Designing a minibinder against a putative Corynebacterium acetyltransferase

An arginine stands out at this site on a putative acetyltransferase from Corynebacterium, its long, positively charged side chain projecting from a helix. Around it lie a second, partly nonpolar helix and a loop bearing an aspartate. All structures and outcomes here come from computational models of the interface, not from measurement.

Target sequence: MHIEELRASQIPEVVQLWHDAGLTRPWNDPAADARQALATETSTVLVAVENDAIIASVMVGFDGHKGWVYYVAVAPGQQGRGLGRIIMDAAIKWLEKFEAVELMLLVREGNEQVQGFYESLGFGRDEVFVMSRRLQS

Starting binder, 82 residues: MREFTNIERIYFASVFRDYFRARRNLREARRKGASPDLVAARERAFAQAERQWDEALEVAKERGLAEQFYRLAREVEREMRQ

A model of the two together, with the target as the first chain:
Amino acid sequence: MHIEELRASQIPEVVQLWHDAGLTRPWNDPAADARQALATETSTVLVAVENDAIIASVMVGFDGHKGWVYYVAVAPGQQGRGLGRIIMDAAIKWLEKFEAVELMLLVREGNEQVQGFYESLGFGRDEVFVMSRRLQS
Amino acid sequence: MREFTNIERIYFASVFRDYFRARRNLREARRKGASPDLVAARERAFAQAERQWDEALEVAKERGLAEQFYRLAREVEREMRQ
Repeated sequence: MHIEELRASQIPEVVQLWHDAGLTRPWNDPAADARQALATETSTVLVAVENDAIIASVMVGFDGHKGWVYYVAVAPGQQGRGLGRIIMDAAIKWLEKFEAVELMLLVREGNEQVQGFYESLGFGRDEVFVMSRRLQS
Repeated sequence: MREFTNIERIYFASVFRDYFRARRNLREARRKGASPDLVAARERAFAQAERQWDEALEVAKERGLAEQFYRLAREVEREMRQ
């Protein structure tokens, strides 16, 4: 198993992983999200590869203030191997060049299992709400 | 000759939509006499879409899907001319 930056040729496969992990919605374009992350100097997608298969992913970026992750996925059937910790550690290592002091992520309300996972990695829950607005319709 | 998988079709169609949208946005900015900063931003977006098109073409070639690539590109272009 090794960690690498996603290549364009691997985008169909990482999108399949995201779909299988329940991270996609019909109105979103995850392939475009991957392409944009790769094309942006302050973001990327990292993947864990074993036997020519992508088994975990993280999209990681720095917005000039904080680090952020999205599309944190472990392949169904690969759980219980510590891959979530491994891929998150890789994202933290990737952020070192930006001297980021904090890493942020969003957890859907009520998802106690995912919250517990991130707490085991040292994340704390902030007492805030997320506000959003669509900009280009 | 094999067809695209569903995921492959999603990926290639996504590339084509970005390309045609970026091209249209640049043409409109130039036609409307937009500010130099906005025109430059549209030029950068189109250049990115062109690079991503070239990357997708190489993916299609590696997978033996070059004919399917151009066929789908024409389909997406027709759909977006509306």

The binder meets the site with its helices 1 and 2. Each step mutates the reference, meaning the best design so far, and is compared with it.

Step 1. What happens when binder helix 2 takes Q48E and E55D? Prediction: The pair is expected to destabilize the complex greatly. In the reference, binder Gln48 hydrogen-bonds to target Gln36 and touches Ala39, while binder Glu55 rests against target Ala8. One mutation adds a negative charge and the other shortens a side chain. The variant has no reliable modelled position, and the two effects cannot be separated here.

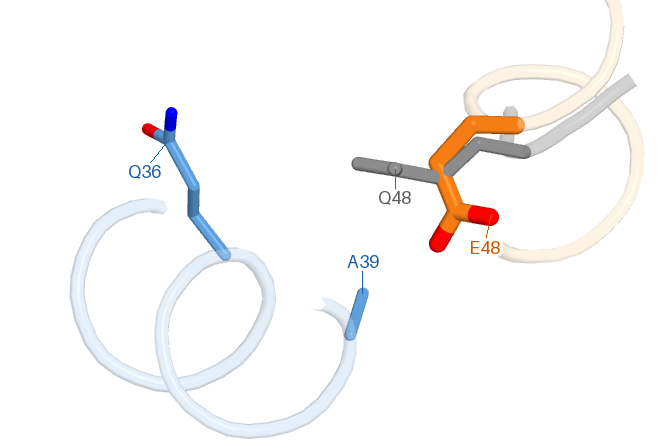
Q48E beside target Gln36 and Ala39, with the old side chain gray, the new one orange and target residues blue. Each close-up shows one of several predicted models, with close polar atoms joined by dashes; the text goes by what most predictions agree on, which may be fewer bonds.

Step 2. How does S14D, in binder helix 1, fare? Prediction: It is predicted to be severely damaging. Binder Ser14 hydrogen-bonds to target Asp29 and Arg35, and its backbone also bonds to Arg35. Aspartate might seem a good partner for arginine, but it cannot donate a hydrogen bond as the hydroxyl does, and it probably repels Asp29. Its actual placement is uncertain.

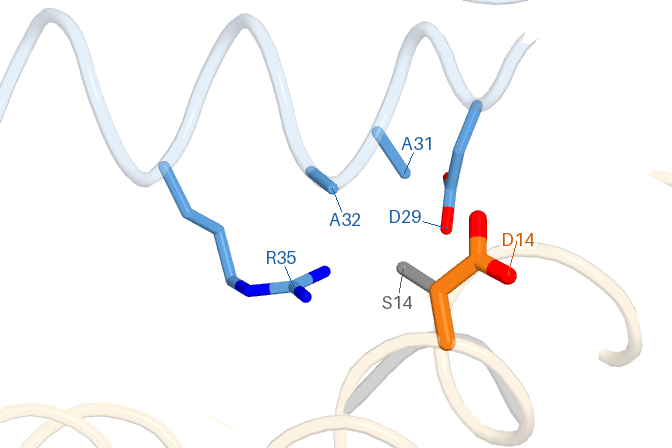
S14D overlaid on the reference pose, with target Asp29, Ala31, Ala32 and Arg35.

Step 3. What does Q52M do in binder helix 2? Prediction: The modelled complex is strongly destabilized, with no dependable arrangement of the chains. Binder Gln52 lies along target Arg35 and hydrogen-bonds to both its side chain and its backbone. Methionine offers similar length without the amide, which suggests that nonpolar contact alone is not enough here.

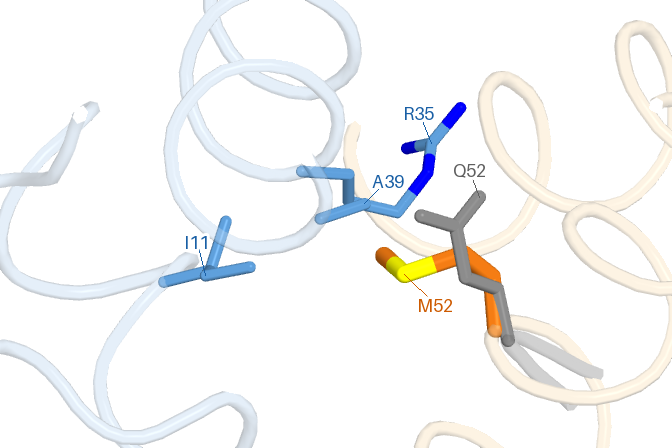
Q52M overlaid on the reference pose, near target Ile11, Arg35 and Ala39.

Step 4. What follows from I7E and R17K in helix 1? Prediction: Together they are expected to be very damaging. Binder Ile7 sits against target Pro12, Val15 and Gln16, and binder Arg17 forms a salt bridge with target Asp29. Lysine keeps the positive charge, whereas glutamate brings a charge to a largely nonpolar patch. That may be the costlier mutation, but neither is tested alone and the variant's geometry is unresolved.

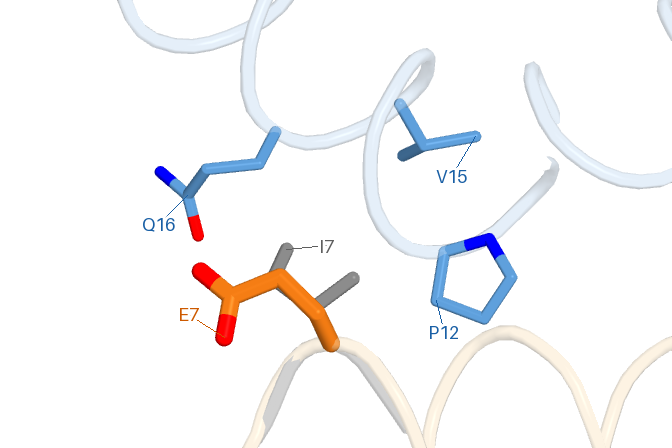
I7E overlaid on the reference pose, facing target Pro12, Val15 and Gln16.

Step 5. How do Y11L and Q52E, one on each helix, compare with the reference? Prediction: They are predicted to destabilize the complex. The ring of binder Tyr11 covers target Ile11, Pro12 and Ala31, and leucine offers less surface. Glutamate at binder position 52 could pair with target Arg35, but lacks the amide's hydrogen-bond donor. Either could matter, and the model cannot place this variant with assurance.

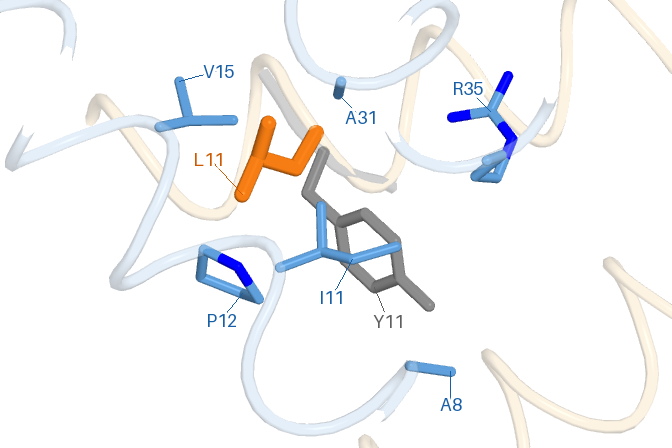
Y11L overlaid on the reference pose, among target residues including Ile11, Pro12 and Ala31.

Step 6. What about Y11N by itself? Prediction: A large destabilization is computed, and no trustworthy pose emerges. Asparagine is short and polar, so it probably cannot replace the broad contact that the binder's tyrosine makes with the nonpolar target residues Ile11, Pro12 and Ala31.

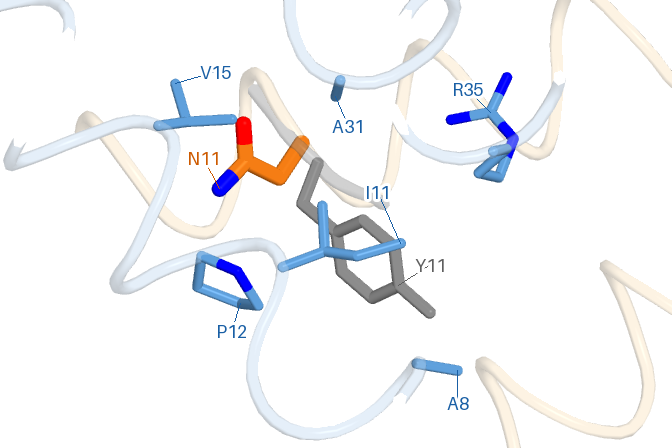
Y11N overlaid on the reference pose, with target Ile11, Pro12, Ala31 and their neighbours.

Step 7. What is the effect of combining Q48V with Q52M? Prediction: The combination is predicted to be highly damaging. Both binder glutamines become nonpolar, giving up the groups that hydrogen-bond to target Gln36 and Arg35, and the binder's position becomes doubtful. Since Q52M alone does great harm in step 3, this says little about valine at position 48.

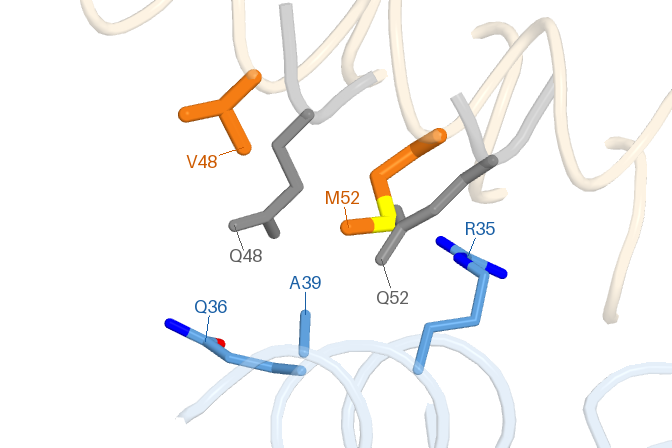
Q48V and Q52M beside target Arg35, Gln36 and Ala39.

Step 8. What do I10V and R17N bring to helix 1? Prediction: They are predicted to stabilize the complex, and both are carried into the new reference. Binder position 10 has no consistent target contact before or after. Binder Asn17 gives up the salt bridge to target Asp29, while binder Ser14 gains a hydrogen bond to the backbone of target Ala32. The helix may settle more favorably around the serine, though neither mutation can be credited alone.

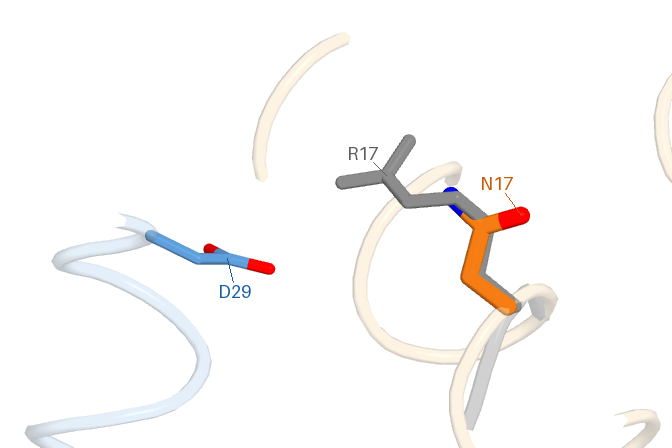
R17N shown with target Asp29.

Step 9. How does the new reference respond to Y11N and V15Y? Prediction: The computed effect is strongly destabilizing, leaving the pose unsettled. Binder Tyr11 contacts target Ile11 and Pro12, and binder Val15 leans on target Arg35. A new ring at position 15 evidently does not make up for the one removed. It might crowd the arginine, but Y11N could explain the loss by itself, as step 6 shows.

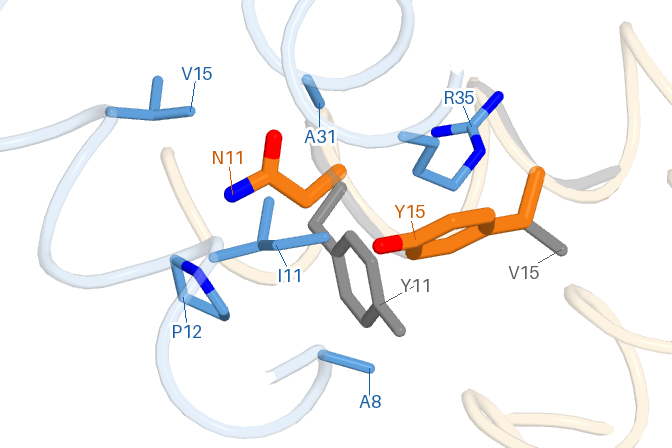
Y11N and V15Y overlaid on the reference pose, near target Ile11, Pro12 and Arg35.

Step 10. What does Q48E do on its own? Prediction: It is expected to be very damaging. Binder Gln48 hydrogen-bonds to target Gln36 and meets Ala39. Glutamate has nearly the same shape, so the added charge or the missing donor is the likely cause, although no reliable pose confirms this. The same mutation may account for much of step 1.

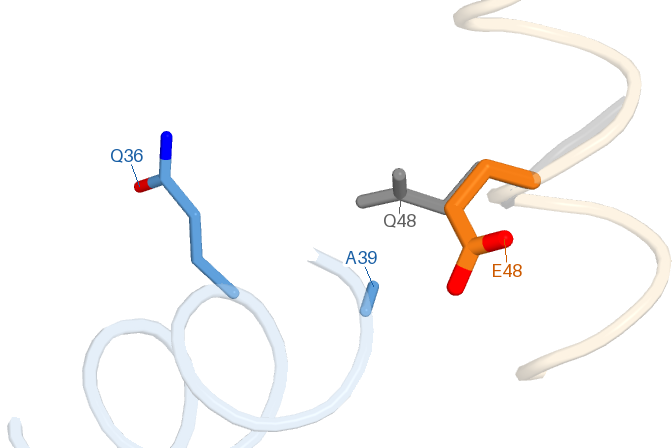
Q48E next to target Gln36 and Ala39.

Step 11. What comes of E62S in helix 2? Prediction: This mutation is predicted to destabilize the complex. Binder Glu62 only grazes target Ser9, and the serine replacing it makes no lasting target contact. So small a difference in contacts does not explain the result well; serine's weaker tendency to form helices may contribute.

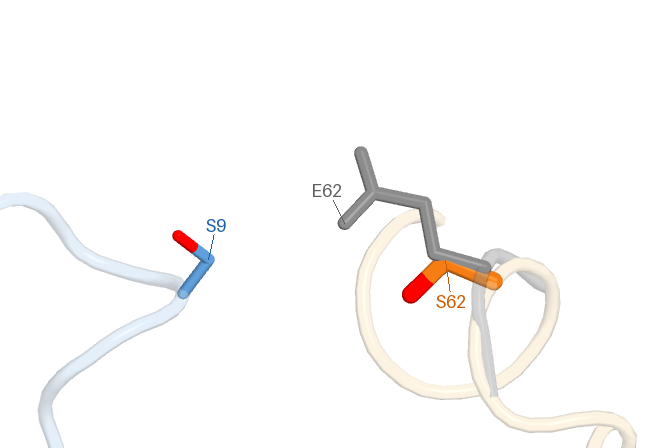
E62S near target Ser9.

Step 12. How does S14I work out? Prediction: Severe damage is predicted, with no credible placement of the binder. Binder Ser14 now hydrogen-bonds to target Asp29, Arg35 and the backbone of Ala32. Isoleucine removes the hydroxyl and adds branched bulk. Taken with S14D, this suggests that the spot needs a small, neutral side chain able to donate and accept hydrogen bonds.

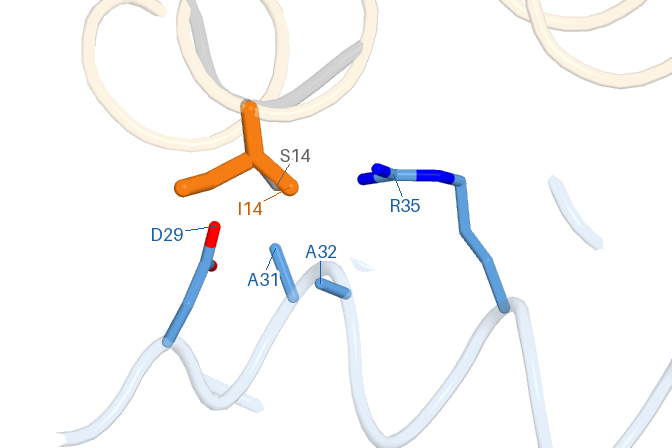
S14I overlaid on the reference pose, with target Asp29, Ala31, Ala32 and Arg35.

Step 13. What if helix 2 carries Q48M and E55W? Prediction: The pair is computed to destabilize the complex heavily. Methionine cannot reproduce the hydrogen bond from binder Gln48 to target Gln36, and tryptophan may be too large where binder Glu55 meets target Ala8. Both explanations are tentative, because the mutations arrive together and the resulting structure is uncertain.

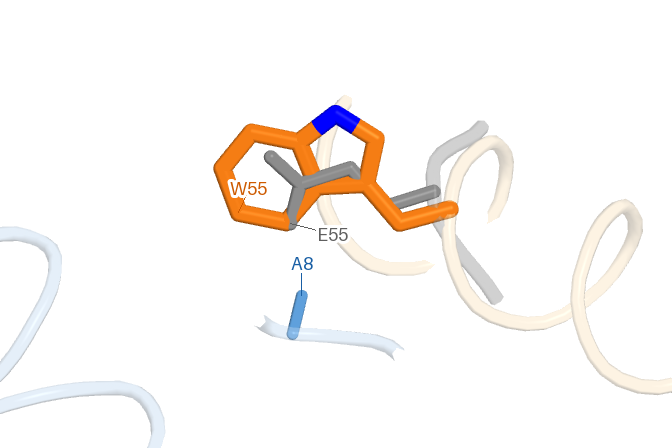
E55W beside target Ala8.

Step 14. Where do Y11W and E62R lead? Prediction: They are expected to be strongly damaging, and the model finds no convincing fit. Tryptophan keeps binder position 11 aromatic, but its larger ring may sit poorly against target Ile11 and Pro12. Arginine reverses the charge at binder position 62, on the fringe near target Ser9. Their separate shares are unknown.

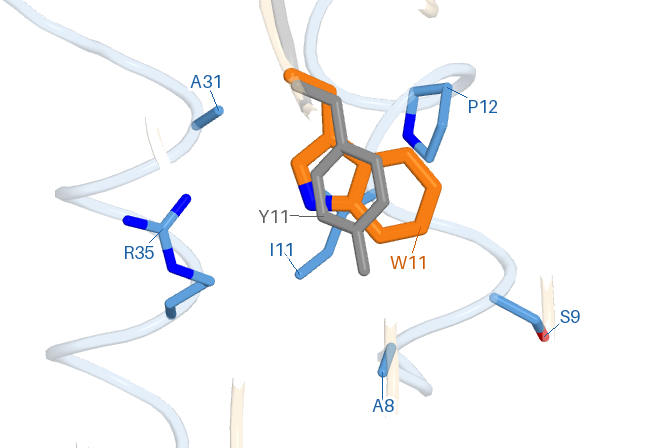
Y11W overlaid on the reference pose, among target residues including Ile11 and Pro12.

Step 15. What is the result of I7L with Q52V? Prediction: The modelled complex is greatly destabilized and its arrangement is in doubt. Leucine reshapes the binder side chain facing target Pro12, Val15 and Gln16 while keeping it nonpolar. Valine removes the amide that binder Gln52 offers to target Arg35. That loss would agree with step 3, but a cost from leucine cannot be excluded.

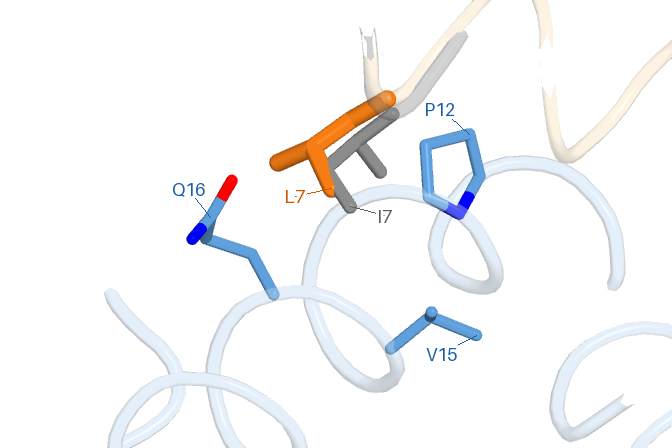
I7L overlaid on the reference pose, facing target Pro12, Val15 and Gln16.

Step 16. How do E55D and V59N affect the design? Prediction: Major damage is predicted. Binder Glu55 and Val59 lie against target Ala8 and Ser9, respectively. Aspartate has less reach than glutamate, asparagine is more polar than valine, and neither suits a helix especially well. Poorer packing along this edge is plausible, though there is no firm pose to show it.

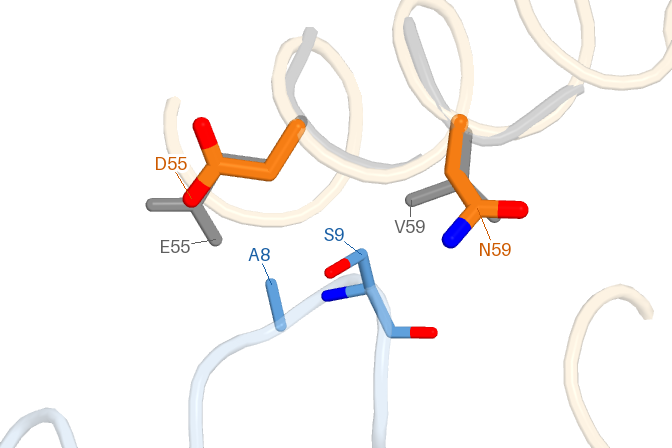
E55D and V59N overlaid on the reference pose, opposite target Ala8 and Ser9.

Step 17. What does I7G do in helix 1? Prediction: It is predicted to stabilize the complex greatly and joins the reference. The isoleucine's contacts with target Pro12, Val15 and Gln16 give way to a hydrogen bond from the glycine backbone to Gln16. Binder Glu8 now touches target Pro12, and binder Val10 reaches target Val15. Removing the side chain probably lets this end of the helix approach more closely, which the glutamate and leucine tried earlier would be unlikely to allow. There are apparent costs: binder Glu8 nears the like-charged target Glu13, binder Gln48 leaves target Ala39, and binder Gln52 loses its bond to the backbone of target Arg35.

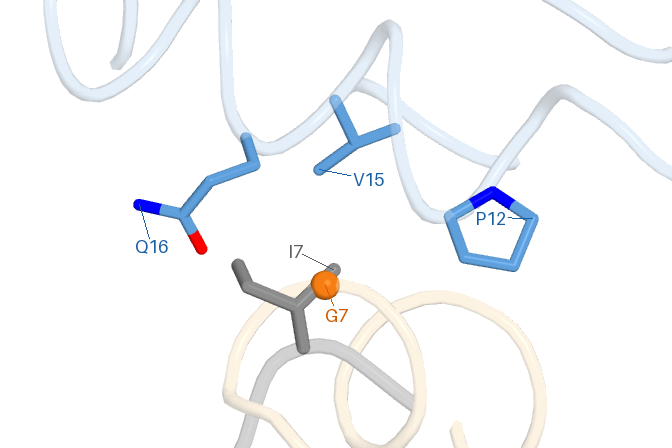
I7G with target Pro12, Val15 and Gln16.

Step 18. How does V59A in helix 2 turn out? Prediction: It is expected to destabilize the complex sharply, leaving the binder without a well-defined position. Binder Val59 rests on target Ser9, and alanine is probably too short to maintain that contact. Alanine generally favors helices, so lost packing is a likelier cause than a weakened helix.

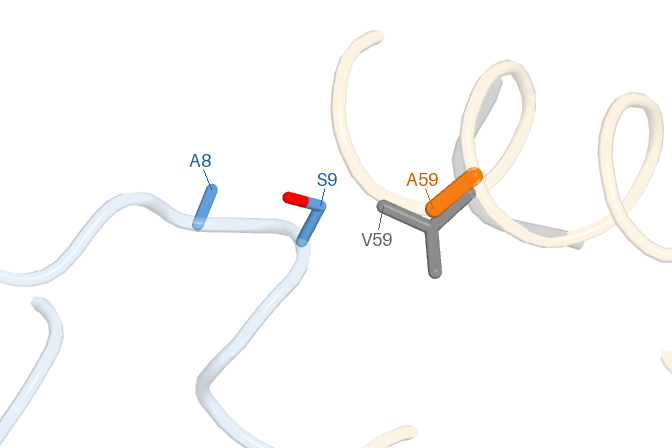
V59A overlaid on the reference pose, opposite target Ala8 and Ser9.

The best design overall is the one from step 17, carrying I7G, I10V and R17N. It is predicted to form a far more stable complex than the starting binder, and its interface is modelled with confidence.

Final binder: MREFTNGERVYFASVFNDYFRARRNLREARRKGASPDLVAARERAFAQAERQWDEALEVAKERGLAEQFYRLAREVEREMRQ

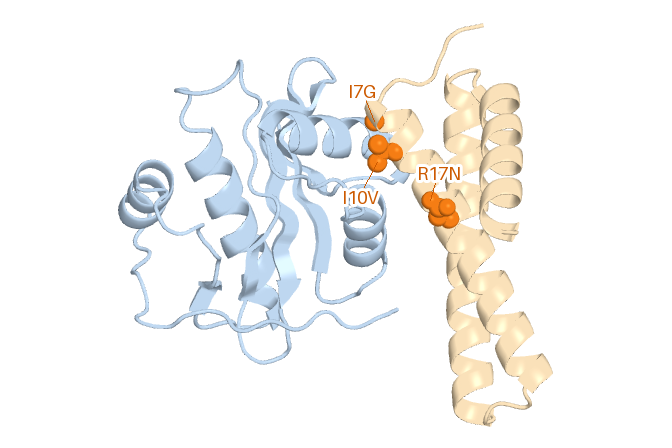
The whole final complex, with the target pale blue, the binder pale orange and the side chains that differ from the start as orange spheres.

What does this target want from a binder? Around target Arg35, the predictions favor a small hydroxyl at binder position 14, which also reaches target Asp29 and Ala32, and neutral amides at 52 and 48 for target Arg35 and Gln36. Binder Val15 lies against the arginine and binder Asp18 forms a salt bridge with it, although neither is tested alone.

Along the target's other helix, the predictions favor tyrosine at binder position 11 over target Ile11 and Pro12, valine at 59 against target Ser9, and glycine at 7. In the final model, binder Asn6 and Gly7 hydrogen-bond to target Gln16, and binder Val10 meets target Val15. Binder Glu55 touches target Ala8, while binder Arg63 contacts target Ser9 and Pro12 and pairs with Glu13.

The models argue against charge or bulk at binder position 14, an acid at 48, a nonpolar residue at 52, a small polar one at 11, and trimming Val59 or Glu62. A salt bridge from position 17 to target Asp29 appears dispensable, and at position 7, leaving room is predicted to serve better than filling it.